The target was the tRNA(adenine(34)) deaminase of Thermodesulfobium, and the binder was a 71-residue minibinder. Every structure and outcome described here was computed rather than measured.

Target sequence: MTNNIINMLYFLSFLSFNAGELPVGAILYKDGKILSMSQNFCERSKSPIEHAEILAIKNAIQRYNRWYIQGSTIYCSLEPCLMCAGAIIECKIKNVIFCVSSKYSTRYILESNNIFCREMFDERFKNLIDRFFKEIRNKKNLYKRSRQILT

Starting design: DKDNKEIFKAIGEWMLEDAKENGADEKFIKAFEKLEKFIDDNGDKLSFDELMEILAKAYNKYRFKYYKKKQ

Modelled complex:
Amino acid sequence: MTNNIINMLYFLSFLSFNAGELPVGAILYKDGKILSMSQNFCERSKSPIEHAEILAIKNAIQRYNRWYIQGSTIYCSLEPCLMCAGAIIECKIKNVIFCVSSKYSTRYILESNNIFCREMFDERFKNLIDRFFKEIRNKKNLYKRSRQILT
Amino acid sequence: DKDNKEIFKAIGEWMLEDAKENGADEKFIKAFEKLEKFIDDNGDKLSFDELMEILAKAYNKYRFKYYKKKQ
Repeated sequence: MTNNIINMLYFLSFLSFNAGELPVGAILYKDGKILSMSQNFCERSKSPIEHAEILAIKNAIQRYNRWYIQGSTIYCSLEPCLMCAGAIIECKIKNVIFCVSSKYSTRYILESNNIFCREMFDERFKNLIDRFFKEIRNKKNLYKRSRQILT
Repeated sequence: DKDNKEIFKAIGEWMLEDAKENGADEKFIKAFEKLEKFIDDNGDKLSFDELMEILAKAYNKYRFKYYKKKQ
């Protein structure tokens, strides 16, 4: 079950990547059941707060309710940012599993609020994030070169 | 692979549910139902990456179109 959830999470990351988004997915899970799955949607929505974790939480609350999701586990491609950590705390989600740690770690904030955190490192997620940023740099460089050729 | 089939069947169900909740028209819903049937019939014959590519292309093109409609 856990390996299948990590593979589903990787698909969500790939889905985000394929759409030109930061390759981050999120899955909310409780009592043997997936409550929601979401992908990062910031670029397509033109909204900096449409993170995968936020969308997963919102969708689960809409489908069930805010009390049902208490005590759940959230699986994240990347360690949650400060905004998402705040949402996780506010919703009383109990466990956070992430596959890549972040430079701006929020683990200590989550743990200070009695939330269990575990890194389940998976190189596929790191490789996808690295490819995303490399391709953004290449697009900027290619655009610069094409303008130089035409001028 | 049987595990790949089950994974992508679950993802397909989530994608269809998401499309319905976001106001997808009947033509798109039927197209996604055909995609779910394709996975059910052929999913064990395809690699994880192949299934991922097929589903990602179909869903992302559609999901982007939806958000444009709602704006």

The starting design laid helices 1 and 3 against a largely hydrophobic target helix. Binder Phe8, Ile11, Met15, Met52 and Leu55 gathered around target Phe11, while binder Met52, Glu53 and Ala56 covered target Phe14. Binder Ile7 and Phe48 sat near target Asn7, and binder Trp14 reached the strand at target Met37. The end of helix 3 met target Phe41 and Arg44.

## Step 1: positions 8, 56 and 64

F8D+A56G+F64W weakened predicted binding. No reliable pose emerged. In the incumbent, these binder positions had touched target Phe11, Phe14 and Arg44, respectively. Aspartate beside an aromatic ring and glycine within a helix were both plausible liabilities, but the step did not separate them.

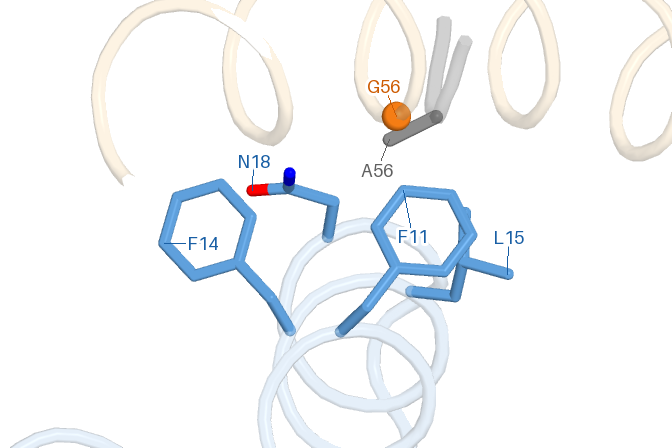
A56G beside target Phe11, Phe14, Leu15 and Asn18, with the old side chain gray, the new one orange and target residues blue. Here and below, any dashes link polar atoms that lie close in one sampled model; a bond that most other predictions lack is treated as absent in the text.

## Step 2: positions 53, 60 and 67

Predicted affinity for E53N+N60I+Y67E was essentially unaltered. Binder Ile60 rested against target Asn18, giving up the asparagine's packing and backbone hydrogen bond with target Leu15. Binder Asn53 only grazed target Phe14, and binder Glu67 and Arg63 largely or wholly left target Phe41. Those contacts were apparently expendable or offset by the new one. The starting design stayed.

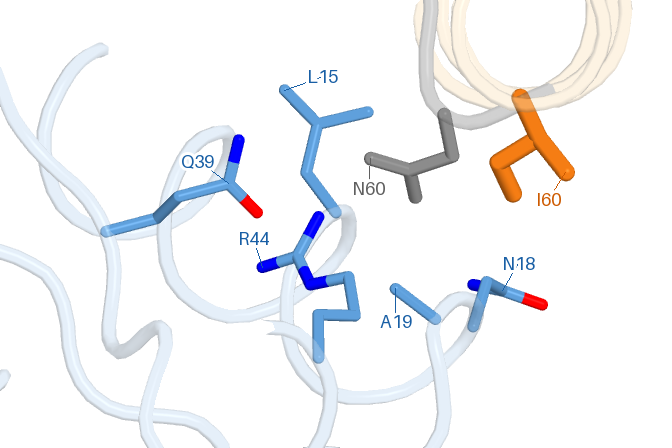
N60I with target Leu15, Asn18, Ala19, Gln39 and Arg44.

## Step 3: position 64

Per the model, F64W probably left recognition of the target intact. Binder Phe64 had leaned on target Arg44, whereas tryptophan found no lasting partner, so that contact seemed to matter little. The change was not kept, but it pointed to F8D or A56G as the likelier cause of the loss in step 1.

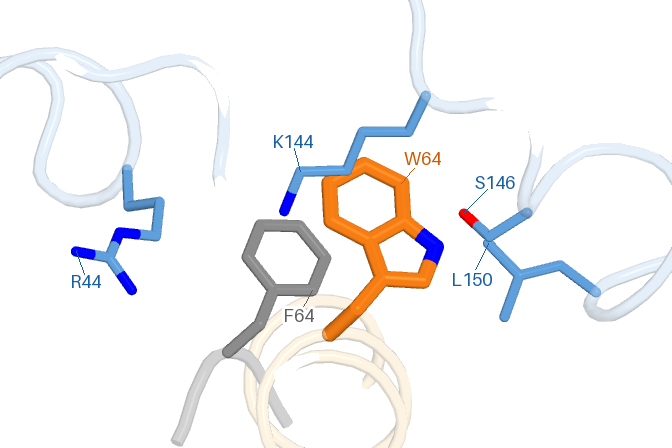
F64W with target Arg44, Lys144, Ser146 and Leu150.

## Step 4: position 48

For F48V, the predicted call was reduced binding. Binder Phe48, on helix 3, had covered target Asn7 and Tyr10, and the variant could not be placed with confidence. Valine may have been too short to fill that space, or to support the binder's own fold.

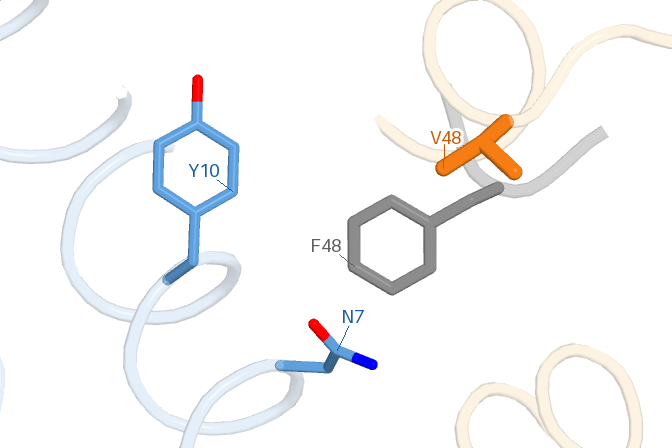
F48V with target Asn7 and Tyr10.

## Step 5: positions 7, 14 and 15

The I7V+W14Y+M15L variant was predicted to bind the target more strongly than the incumbent, and replaced it. Binder Val7 kept target Asn4 and Asn7 and added Met8. Binder Tyr14 retained packing on target Leu12 and Met37, lost Leu15 and the Met37 backbone hydrogen bond, but reached Ser38 and hydrogen-bonded to Gln39. Binder Leu15 left target Phe11 and just brushed target Leu15.

Nearby, binder Glu6 gained a hydrogen bond to target Asn4, and binder Ala10 and Ile11 picked up target Met8 and Leu12, respectively, although binder Tyr59 loosened from target Leu15. Helix 1 appeared to sit more snugly, with no single change isolated as the cause.

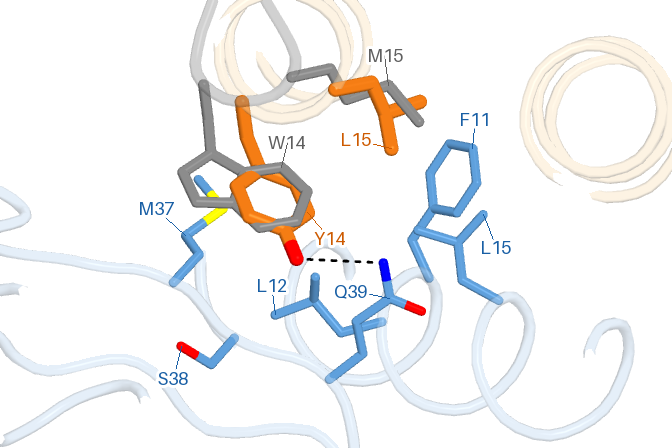
W14Y+M15L with target Phe11, Leu12, Leu15, Met37, Ser38 and Gln39.

## Step 6: positions 3, 11 and 21

D3Q+I11R+E21P sharply weakened predicted binding. No dependable pose remained. Binder Asp3 and Glu21 had made little or no contact, but Ile11 had nestled among target Met8, Phe11 and Leu12. Burying arginine there was probably costly, and proline may also have disturbed helix 1.

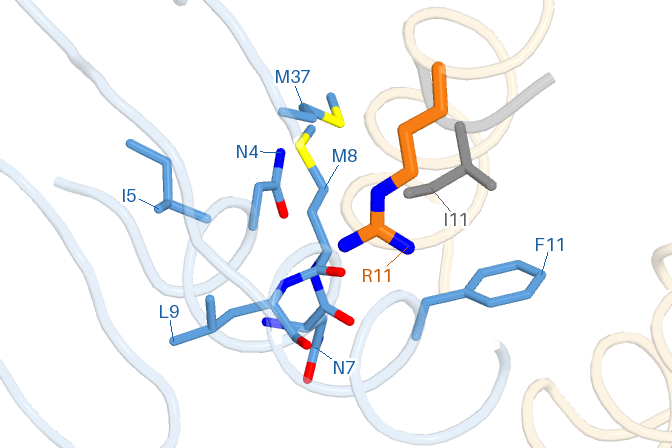
I11R laid onto the incumbent's pose, with target Asn4, Asn7, Met8 and Phe11 among the residues drawn.

## Step 7: positions 3, 14 and 57

Predicted affinity for D3N+Y14V+K57Y was compromised. Binder Val14 held only target Met37, losing Leu12, Ser38 and the Gln39 hydrogen bond. Binder Asn3 made no steady contact, and Tyr57 merely skimmed target Asn18. Binder Ile11 and Arg63 also lost target Leu12 and Phe41, though binder Tyr59 regained target Leu15. The loss of tyrosine's reach was the likeliest explanation.

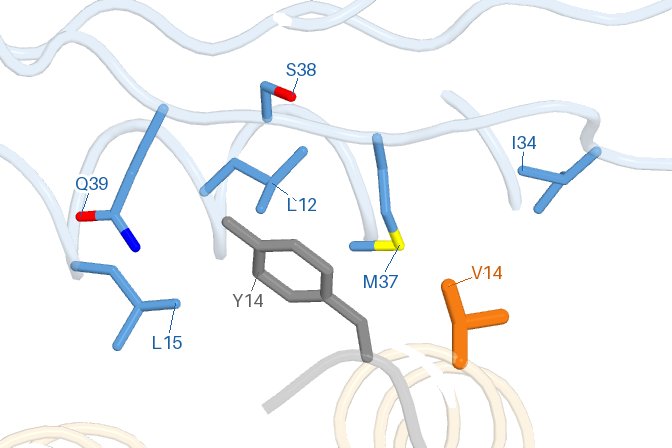
Y14V with target Leu12, Leu15, Ile34, Met37, Ser38 and Gln39.

## Step 8: positions 7, 53 and 60

Per the model, V7L+E53S+N60L probably impaired recognition severely. The variant had no trustworthy pose. Leucine might have fitted poorly where binder Val7 met target Asn4, Asn7 and Met8, and serine offered target Phe14 less surface than Glu53. Binder Asn60 had been only loosely engaged, making it a weaker suspect.

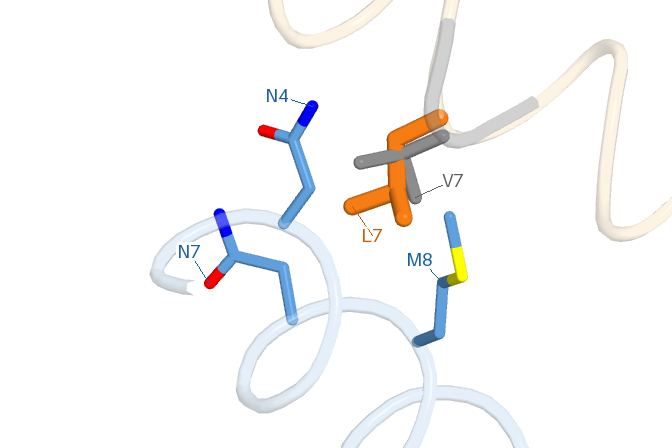
V7L laid onto the incumbent's pose, with target Asn4, Asn7 and Met8.

## Step 9: positions 7, 15 and 53

The predicted call on V7P+L15K+E53D was greatly reduced binding. The model found no convincing placement. Proline could have distorted helix 1 at a contact position, lysine brought charge near target Leu15, and aspartate shortened the side chain lying on target Phe14.

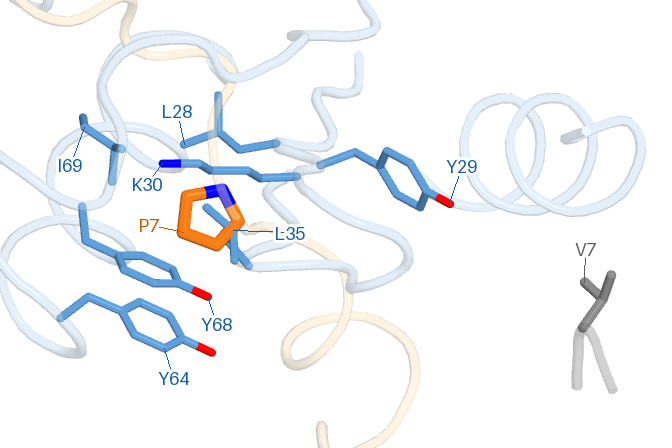
V7P laid onto the incumbent's pose, with target Leu28, Tyr29, Lys30 and Leu35 among the residues drawn.

## Step 10: positions 8, 59 and 67

The F8E+Y59K+Y67F variant was expected to bind far less strongly than the incumbent. Its pose was unresolved. As in step 1, an acid replaced binder Phe8 against target Phe11, suggesting that charge was unwelcome there. However, Lys59 also introduced charge near target Leu15 and Gln39, and Phe67 removed a hydroxyl beside target Phe41 and Arg44.

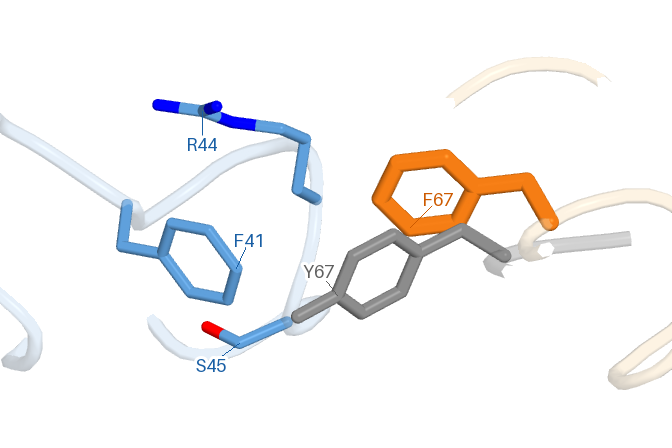
Y67F laid onto the incumbent's pose, with target Phe41, Arg44 and Ser45.

## Step 11: position 53

E53D alone greatly weakened predicted binding. No confident pose survived, so this change could have sufficed for the loss in step 9. Binder Glu53 may have laid its methylenes on target Phe14 while holding its charge clear, which aspartate does less well. Length alone was not the explanation, since asparagine had been tolerated in step 2, albeit in a different background.

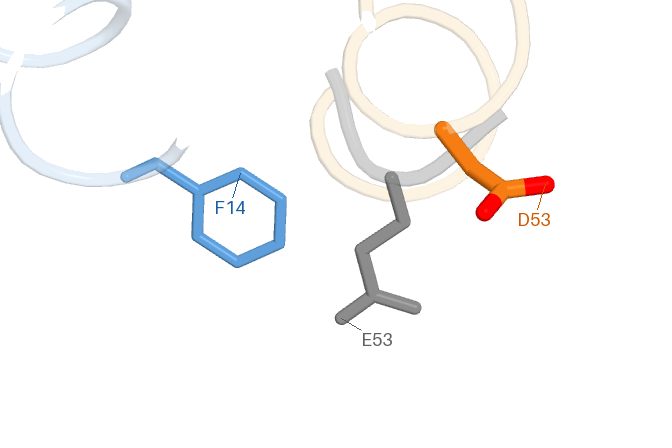
E53D with target Phe14.

## Step 12: positions 7, 53 and 55

Predicted affinity for V7I+E53T+L55P was badly compromised. No reliable pose was obtained. Isoleucine had already occupied binder position 7 in the starting design, so suspicion fell on the others. Proline probably disrupted helix 3 where Leu55 had met target Phe11, and threonine may have covered target Phe14 poorly.

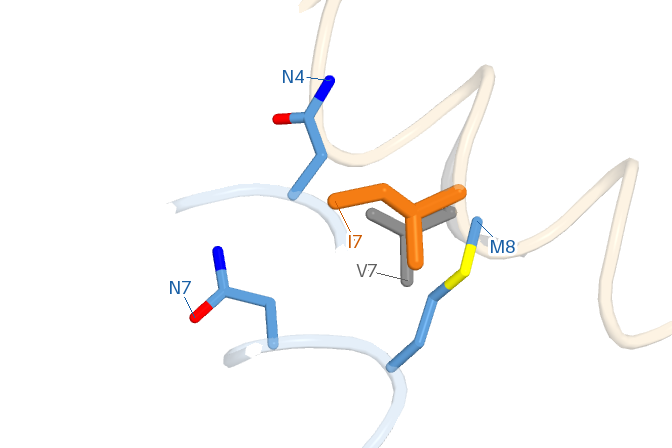
V7I with target Asn4, Asn7 and Met8.

## Step 13: positions 59, 60 and 70

Per the model, Y59Q+N60R+K70R probably enhanced recognition, and it became the incumbent. Binder Tyr59 had only brushed target Leu15 and Gln39. Gln59 packed against that leucine and hydrogen-bonded to both its backbone and target Gln39, which suited a flexible amide. Binder Arg60 lightly touched target Asn18, and position 70 remained free.

Binder Asp3, Tyr14 and Ala56 added packing on target Asn4, Gln39 and Asn18, respectively. Binder Arg63 lost target Phe41 but also shed a close like-charge approach to target Arg44. Gln59 was the most visible contributor, though it was never tested alone.

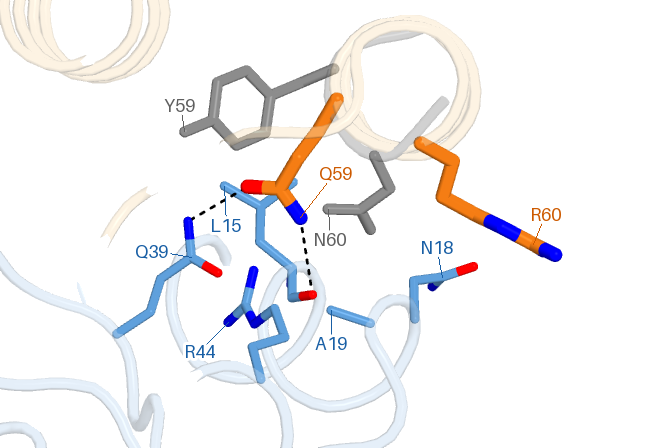
Y59Q+N60R with target Leu15, Asn18, Ala19, Gln39 and Arg44.

## Step 14: positions 15, 53 and 59

For L15P+E53R+Q59R, the predicted call was much reduced binding. The pose became uncertain. Proline threatened helix 1 where it now packed on target Leu15, Arg53 reversed the charge beside target Phe14, and Arg59 replaced the amide bridging target Leu15 and Gln39. Any of these could have been responsible.

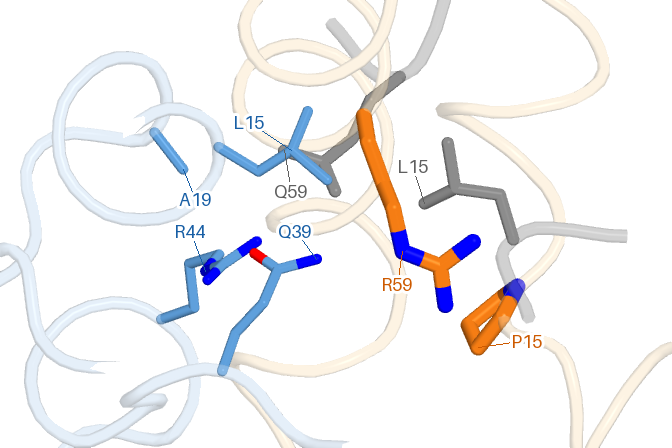
Q59R+L15P laid onto the incumbent's pose, with target Leu15, Ala19, Gln39 and Arg44.

## Step 15: position 8

The F8V variant was predicted to bind more strongly than the incumbent, and was carried forward. Both side chains packed on target Phe11, so the contacts did not explain the gain. A smaller hydrophobic group may have eased crowding while avoiding the charge tried in steps 1 and 10.

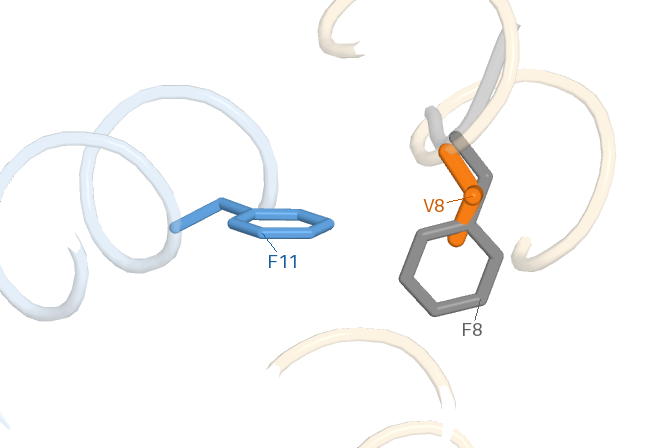
F8V with target Phe11.

## Step 16: positions 52, 55 and 66

M52H+L55M+Y66K markedly weakened predicted binding. Binder His52 still touched target Tyr10, Phe11 and Phe14, and Met55 still touched Phe11. Lys66 lost the tyrosine's contact with target Phe41, which binder Tyr67 took up. Binder Ala56 and Gln59 lost packing on target Phe14 and Leu15, and Arg60 lost the hydrogen bond it had by then formed with target Asn18. A rigid, polar histidine among the aromatics may have unseated helix 3.

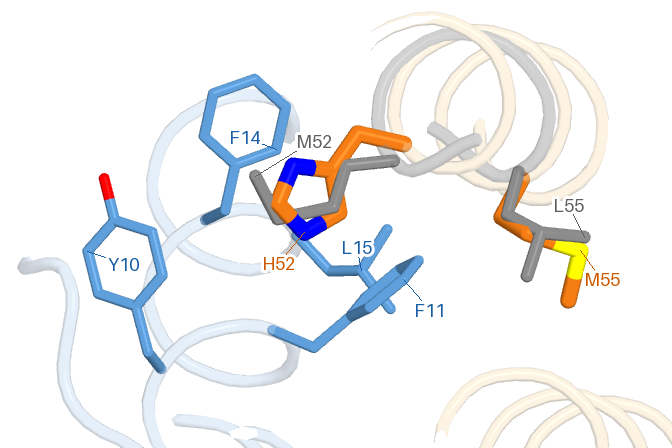
M52H+L55M with target Tyr10, Phe11, Phe14 and Leu15.

## Step 17: position 63

Predicted affinity for R63L was about unaltered. Leucine lay against target Arg44 as the binder's arginine had, suggesting that charge mattered little here. The incumbent stayed.

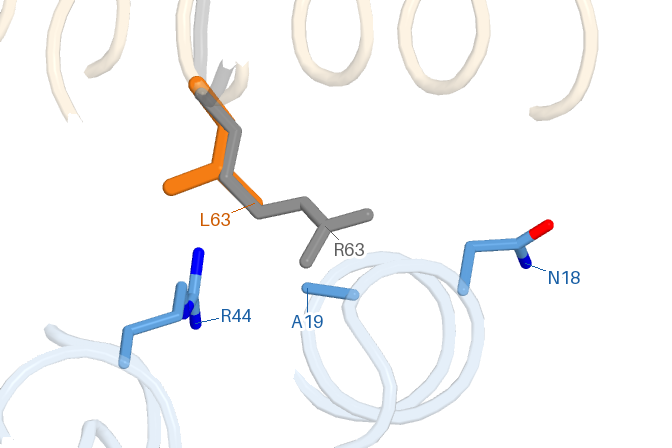
R63L with target Asn18, Ala19 and Arg44.

## The resulting design

The best design came from step 15 and carried I7V+F8V+W14Y+M15L+Y59Q+N60R+K70R. It was predicted to bind far better than the start, with a confidently modelled interface.

Final design: DKDNKEVVKAIGEYLLEDAKENGADEKFIKAFEKLEKFIDDNGDKLSFDELMEILAKAQRKYRFKYYKKRQ

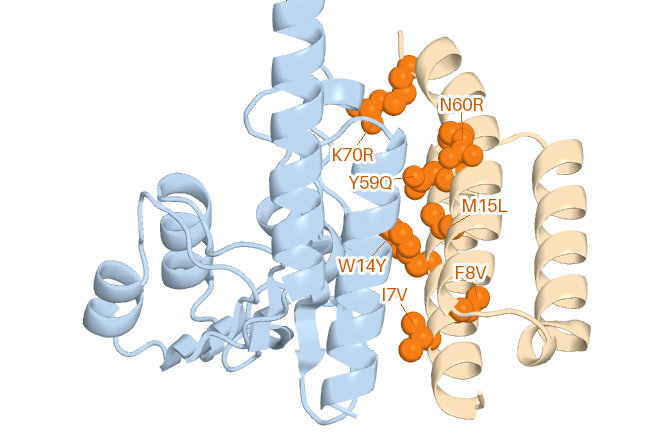
The final complex, with the target pale blue, the binder pale orange and side chains that differ from the start as orange spheres.

## What the target wanted

The predictions favored a hydrophobic core over target Met8, Phe11, Leu12, Phe14 and Leu15, supplied by binder Val7, Val8, Ile11, Leu15, Phe48, Met52, Leu55 and Ala56. Single changes supported a small hydrophobic side chain at binder position 8, a large one at 48, and glutamate over aspartate at 53. Grouped changes favored binder Tyr14 and Gln59, both hydrogen-bonding to target Gln39, with Gln59 also reaching the target Leu15 backbone. Binder positions 63 and 64 tolerated the replacements tried.

The predictions argued against charge at binder positions 8, 11, 15 and 59, proline within the contact helices, a short side chain at 14 and histidine at 52, although each was tested only alongside other changes.